Biochemist: The target is a DUF1508 domain-containing protein: MGKFVVKPASEGMTFNLFANNGQVICRASQVYASEATCMNGVESVRKNCKSKVEDQTVADYAKLKNPKYEIFMDKNGEKYYFRLKAMNGEIIAVSQGYAGKDSCKNGIESVGKNAPDATVVKEDE

The starting nanobody is: QLQLVESGGGLVQAGGSMRLSCAASRNVELMEVGWHRQAPGKQRELVAKIYGTSTDYADSVKGRFTISRDNTKNTVYLQMNSLKVEDTAVYYCAADDPKERSKYWGQGTQVTVSS

The predicted pose of the binder on its target:
């Protein structure tokens, strides 16, 4: 069972989602002004974590409506990333860089498995 | 725009230690930050990366190098212990912002390990 860790950032609050193995599988896309707005972000990830995947690395990929995951490569074409968009198009979570697309897809699956029932832990640091 | 400036490189004897710093002009706590190195005649390779509290290392440096960050100083560090001659390279800091789909590189700092 995963967990969300809500913690201070330089100018507000942010969150990480951890898998059972202690790895961070996605993070907030922004620093939230307050704990309350950060928690809204956490709940948005729970709500949207099983969304369809738009693989933008495929030529002429079909554009999907929000909410969705987007898979894309970095500017240099070296790493795969995913990000999660809510209904309004807001990016609510982003991933680390993956060397392969299969690993990136496994990360998306991990968010879907861990987020719905993840506990929320608040850190003061 | 984001600027990254590496420092801390230089000459060190084999078996010694060195700490590299990557100072960012803006907060990078939501980015994936990594250290890469390029030895003469070789391709640039990832050495270590940090994403949130998760870290990953090249096999050749596991147990000897540690990546960390201090978000209050917008700085990412690479602690290098038990240095070997083959660690000689230019070390580059890179930051990836998956929200904006952007990548930034520093200018590099030379590390030379003498026997």
């Amino acid at each position: 069972m995963g967990k969300f860790v809500v913690k201070p950032a330089s100018e507000g609050m942010t969150f990480n989602l951890f898998a059972n193995n202690g790895q961070v599988i996605c993070r907030a896309s922004q620093v939230y002004a307050s704990e309350a707005t950060c928690m809204n972000g956490v709940e948005s990830v729970r709500k949207n974590c099983k969304s369809k995947v738009e693989d933008q690395t495929v030529a002429d990929y079909a554009k999907l409506k929000n909410p969705k995951y987007e898979i894309f490569m970095d500017k240099n074409g070296e790493k795969y990333y995913f990000r999660l968009k809510a209904m309004n198009g807001e990016i609510i979570a982003v991933s680390q860089g993956y060397a392969g697309k299969d690993s990136c897809k496994n990360g998306i699956e991990s968010v879907g498995k861990n987020a719905p029932d993840a506990t929320v832990v608040k850190e003061d640091e | 725009q984001l600027q990254l400036v590496e420092s801390g490189g230089g000459l060190v004897q084999a078996g010694g230690s060195m700490r590299l710093s990557c100072a960012a002009s803006r907060n990078v706590e939501l980015m994936e930050v990594g250290w890469h190195r390029q030895a003469p005649g070789k391709q640039r390779e990832l050495v270590a990366k940090i994403y949130g509290t998760s870290t990953d290392y090249a096999d050749s440096v596991k147990g000897r190098f540690t990546i960390s960050r201090d978000n209050t100083k917008n700085t990412v560090y690479l602690q290098m212990n038990s240095l070997k001659v083959e660690d000689t390279a230019v070390y580059y800091c890179a930051a990836d912002d998956p929200k904006e789909r952007s990548k930034y590189w520093g200018q590099g700092t030379q590390v030379t390990v003498s026997s």

Structural biologist: All structures and binding effects here are computed, and none has been checked by experiment.

Biochemist: Numbering each chain sequentially, what does E29Y in the nanobody's CDR1 do?

Structural biologist: It comes out far behind in the prediction. Glu29 rests against the target's Ala9 and hydrogen-bonds to the backbone of its Ser10, while its own backbone bonds to target Arg27. With tyrosine, the complex has no reliable modelled arrangement, so I can't say what replaces those contacts.

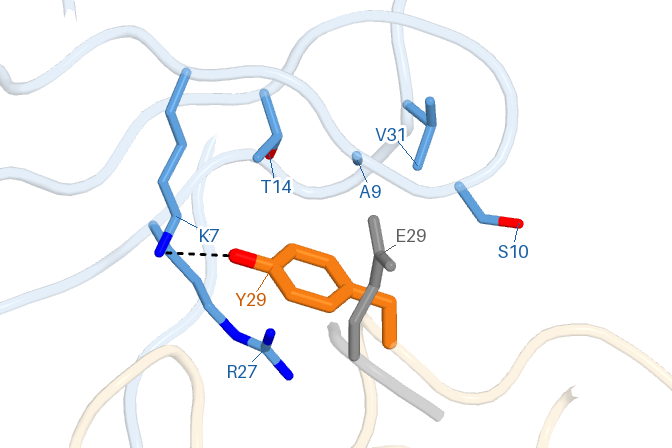
E29Y near target Ala9, Ser10 and Arg27, with the old side chain gray, the new one orange and target residues blue. Only one of the repeated predictions is pictured each time, with dashes for its possible hydrogen bonds; the text goes by what most predictions agree on, which may be fewer bonds.

Biochemist: What about reversing the charge with E29R?

Structural biologist: That is also a large predicted loss, with no dependable placement of the nanobody. A positive charge near target Arg27 could be unwelcome, but that wouldn't explain neutral tyrosine faring so poorly.

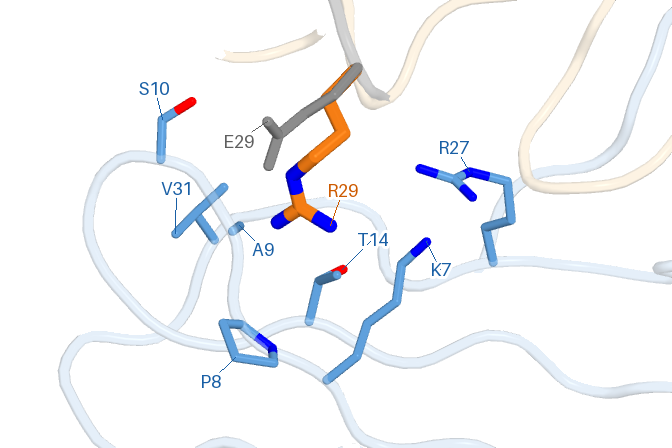
E29R laid onto the earlier design's pose, beside target Ala9, Ser10 and Arg27.

Biochemist: How does Y51F in CDR2 fare?

Structural biologist: It comes out ahead in the prediction and becomes the incumbent. Tyr51 lies against target Val24, Arg27, Ser95 and Gln96 and hydrogen-bonds to the backbone there. Phenylalanine gives up the bonds but keeps the packing and extends it to Val94, suggesting that the ring matters more than the hydroxyl. Elsewhere, binder Glu32 gains a hydrogen bond to target Tyr81, and binder Arg101 settles against target Arg83.

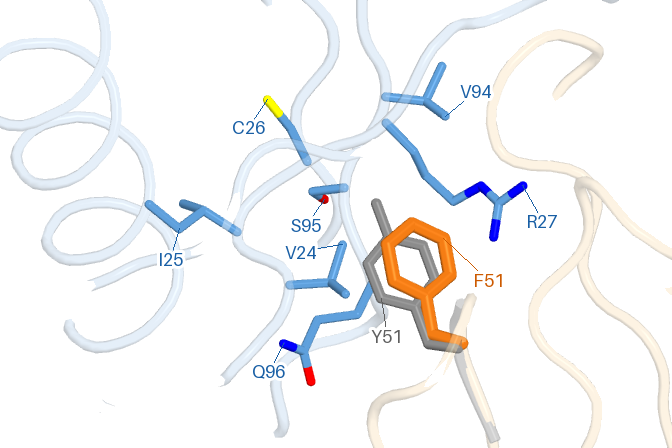
Y51F among target Val24, Arg27, Val94, Ser95 and Gln96.

Biochemist: And L30I in CDR1?

Structural biologist: A predicted loss, so leucine stays. Leu30 touches target Gln30 and Val31, whereas isoleucine reaches only Gln30. Branching closer to the backbone may fit this surface less well. Binder Lys49 also ends up near the similarly charged target Lys79.

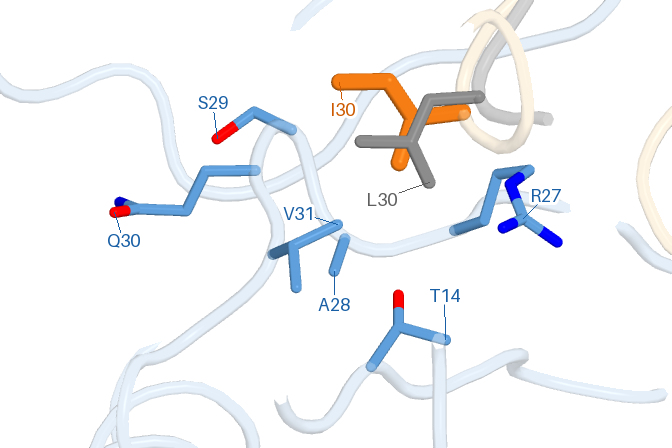
L30I beside target Gln30 and Val31.

Biochemist: What happens with S54R in CDR2?

Structural biologist: The prediction puts it behind the incumbent. Ser54 hydrogen-bonds to target Gln23 and the backbone of Val24, and also nestles against that valine. Arginine keeps a bond to Gln23 and engages target Gln96 but lets go of Val24, which seems a poor exchange.

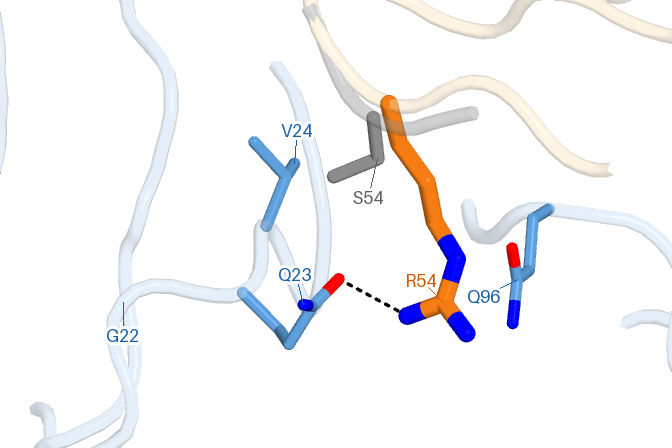
S54R with target Gln23, Val24 and Gln96.

Biochemist: Back at position 51, what about F51S?

Structural biologist: The predicted loss is large. Phe51 covers a target patch made of Val24, Arg27, Val94, Ser95 and Gln96, and serine is probably too small and polar to do so. The variant has no trustworthy pose from which to read new contacts.

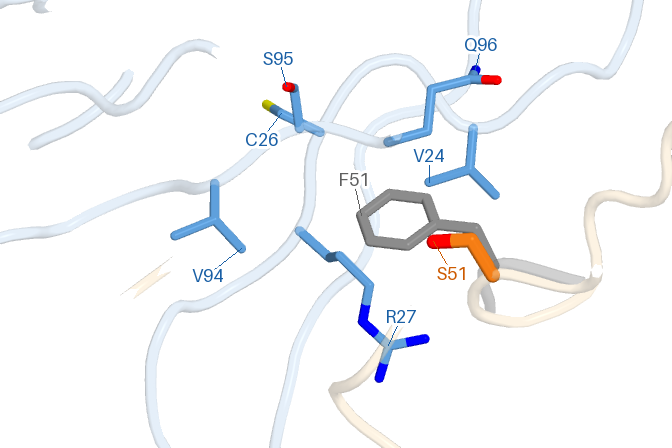
F51S laid onto the earlier design's pose, among target Val24, Arg27, Val94 and Gln96.

Biochemist: How does E29N compare?

Structural biologist: It falls far behind in the prediction, and its position on the target is uncertain. Asparagine is polar but shorter than glutamate and uncharged, so polarity alone apparently can't reproduce the fit at target Ala9 and Ser10.

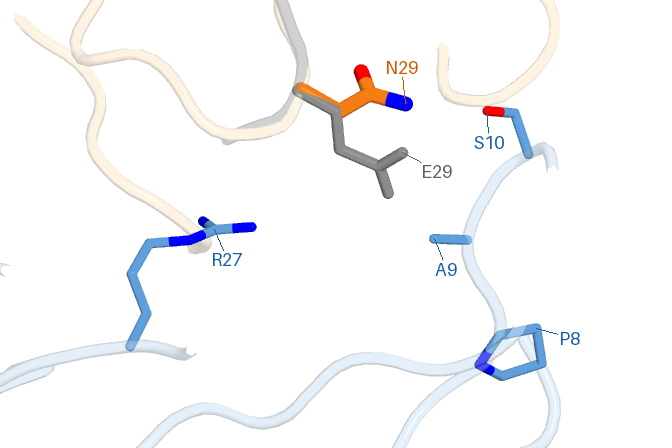
E29N near target Ala9, Ser10 and Arg27.

Biochemist: In CDR3, what does P98F do?

Structural biologist: It brings a large predicted loss. Pro98 sits against target Tyr81 and Val94, while the phenylalanine variant yields no convincing complex. Proline is compact and restricts the backbone, so either extra bulk or a looser loop could be responsible.

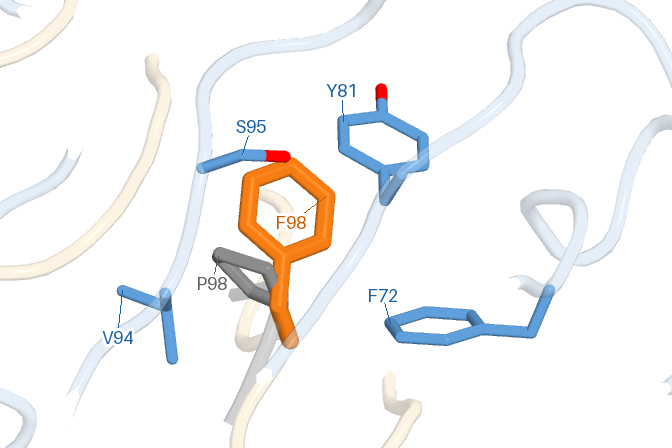
P98F beside target Phe72, Tyr81 and Val94.

Biochemist: And K103G, further along that loop?

Structural biologist: It comes out about level in the prediction, and the incumbent keeps its lysine. Lys103 forms salt bridges with target Asp74 and Glu78, while glycine makes no lasting contact. The lysine also lies near target Lys79, so repulsion may offset what those bridges offer.

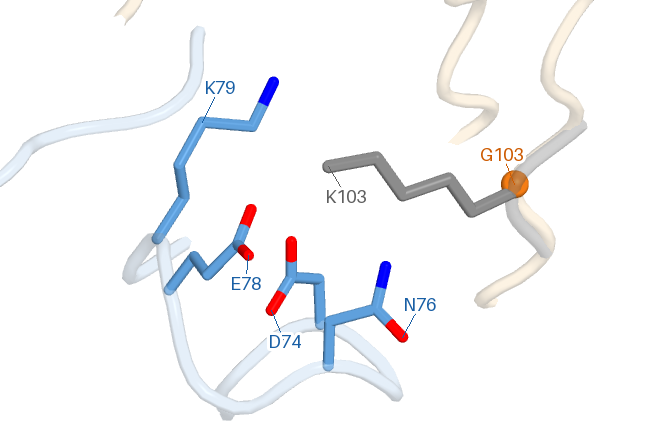
K103G with target Asp74, Glu78 and Lys79.

Biochemist: What about the neighboring swap, S102E?

Structural biologist: That is a predicted gain, and it joins Phe51 in the incumbent. Serine only grazes target Lys75, but the longer, negatively charged glutamate forms a salt bridge with it. Trp105 in the binder's framework also picks up a hydrogen bond to target Asn76, which may contribute.

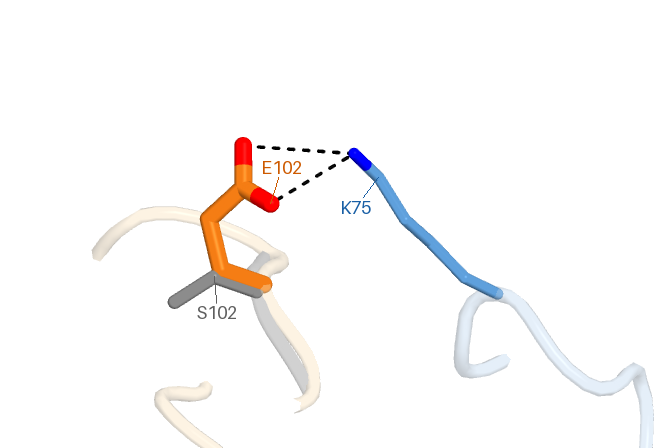
S102E beside target Lys75.

Biochemist: Where does F51I land?

Structural biologist: Far behind in the prediction, with no well-defined binding pose. Isoleucine is hydrophobic, so that property alone seems insufficient. Taken with tyrosine and serine, it suggests that the patch around target Val24, Arg27 and Gln96 suits a broad, flat ring.

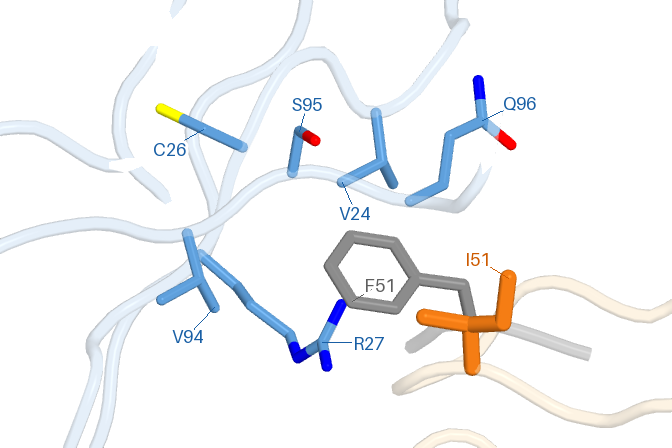
F51I among target Val24, Arg27, Val94 and Gln96.

Biochemist: What does E29F give?

Structural biologist: A predicted loss. Phenylalanine leans on target Ala9 and Thr14 and retains the backbone bond to target Arg27, but glutamate's hydrogen bonds to target Ser10 disappear. Binder Lys99 also loses touch with target Ile91. The Ser10 bonding may be what sets glutamate apart from all these replacements.

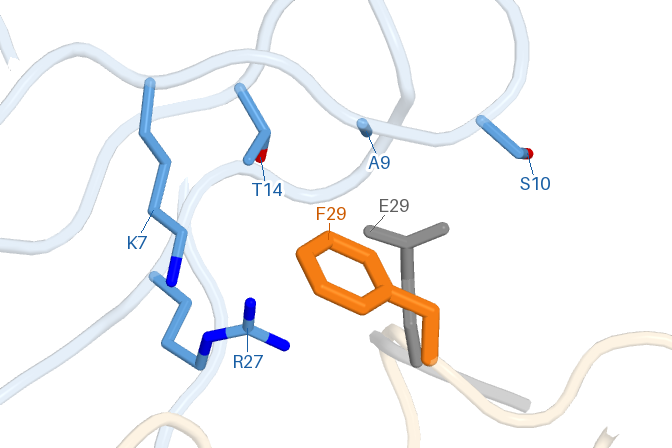
E29F near target Ala9, Ser10, Thr14 and Arg27.

Biochemist: And S54N in CDR2?

Structural biologist: This variant comes out ahead in the prediction and takes over as incumbent. Asparagine preserves serine's packing and backbone hydrogen bond at target Val24, trades the bond to target Gln23 for packing, and adds a hydrogen bond to target Gln96. Arginine reaches Gln96 too, so the advantage probably lies in getting there while still holding Val24.

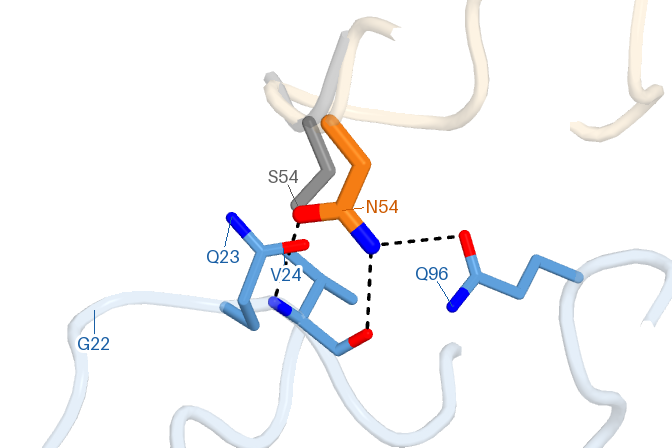
S54N with target Gln23, Val24 and Gln96.

Biochemist: How does L30I do on this incumbent?

Structural biologist: It again trails in the prediction. Here leucine touches only target Gln30, and isoleucine adds target Ser29. However, binder Glu29 loses its bond to the target's Ser10 backbone, and binder Trp105 its bond to target Asn76. Those costs may outweigh the local addition.

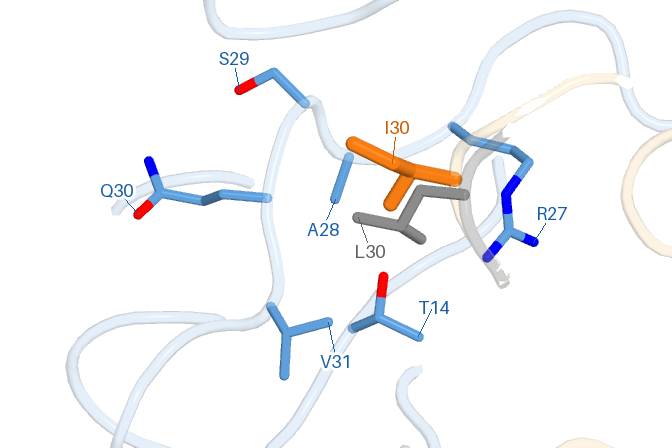
L30I beside target Ser29 and Gln30.

Biochemist: What about D96W in CDR3?

Structural biologist: The result is a predicted loss, so aspartate stays. Despite lying near the negative target Asp74, it makes a salt bridge to target Lys79 and both hydrogen-bonds to and lies against target Tyr81. Tryptophan contacts Asp74 and Tyr81 without those polar links. The binder also loses Glu32's bridge to Lys79, Pro98's contact with Tyr81 and Glu29's bond to the target's Ser10 backbone. Although binder Leu30 regains target Val31, the bulky ring appears to disturb a wider network.

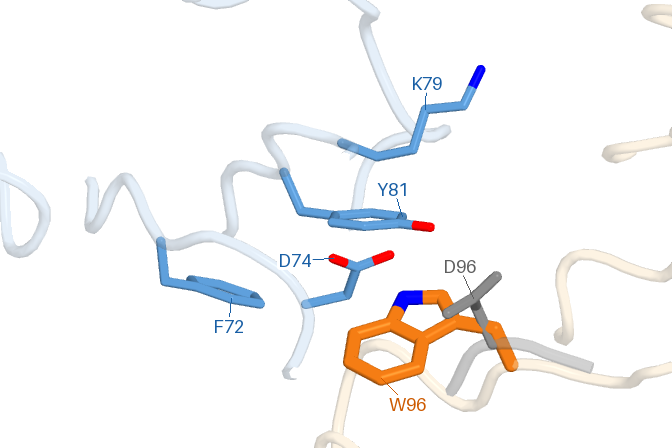
D96W among target Asp74, Lys79 and Tyr81.

Biochemist: How does G52A in CDR2 fare?

Structural biologist: It gives a predicted gain and is kept. Glycine hardly reaches target Arg27, whereas alanine fits against both Arg27 and Val24, plausibly filling a small gap with its methyl group. Binder Leu30 now touches Arg27 as well.

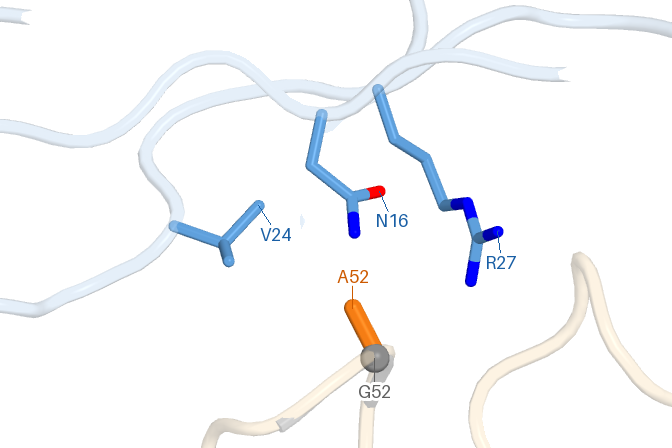
G52A near target Asn16, Val24 and Arg27.

Biochemist: Which design ranks highest overall?

Structural biologist: The one carrying Y51F, G52A, S54N and S102E. It comes out far ahead of the start in the prediction, with a confidently modelled interface.

Its sequence is: QLQLVESGGGLVQAGGSMRLSCAASRNVELMEVGWHRQAPGKQRELVAKIFATNTDYADSVKGRFTISRDNTKNTVYLQMNSLKVEDTAVYYCAADDPKEREKYWGQGTQVTVSS

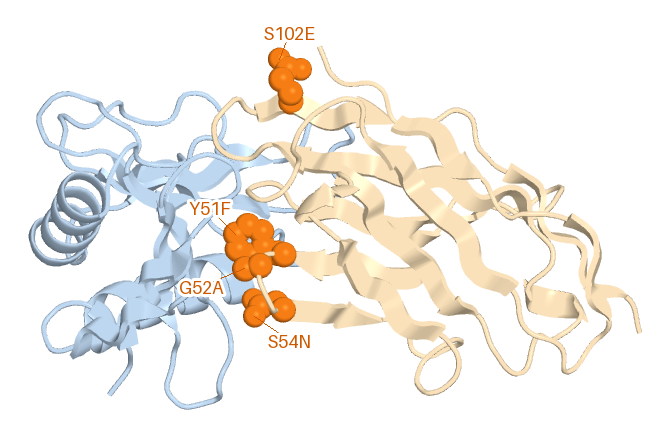
The final complex, with the target pale blue, the binder pale orange and side chains that differ from the start as orange spheres.

Biochemist: So what does this target want from a binder?

Structural biologist: In CDR2, the predictions favor a close fit around target Val24, Arg27 and Gln96: a phenylalanine ring at 51, alanine's methyl at 52, and an asparagine at 54 that spans Val24 and Gln96. In CDR1, they favor glutamate at 29, bonded to target Ser10, and leucine over isoleucine at 30. In CDR3, they favor proline at 98 against target Tyr81 and Val94, with acidic side chains at 96 and 102 facing target Lys79 and Lys75. Binder Lys103 seems dispensable despite its salt bridges.

The predictions argue against replacing binder Glu29, removing the ring at 51, putting arginine at 54, or placing bulky aromatics at 96 or 98.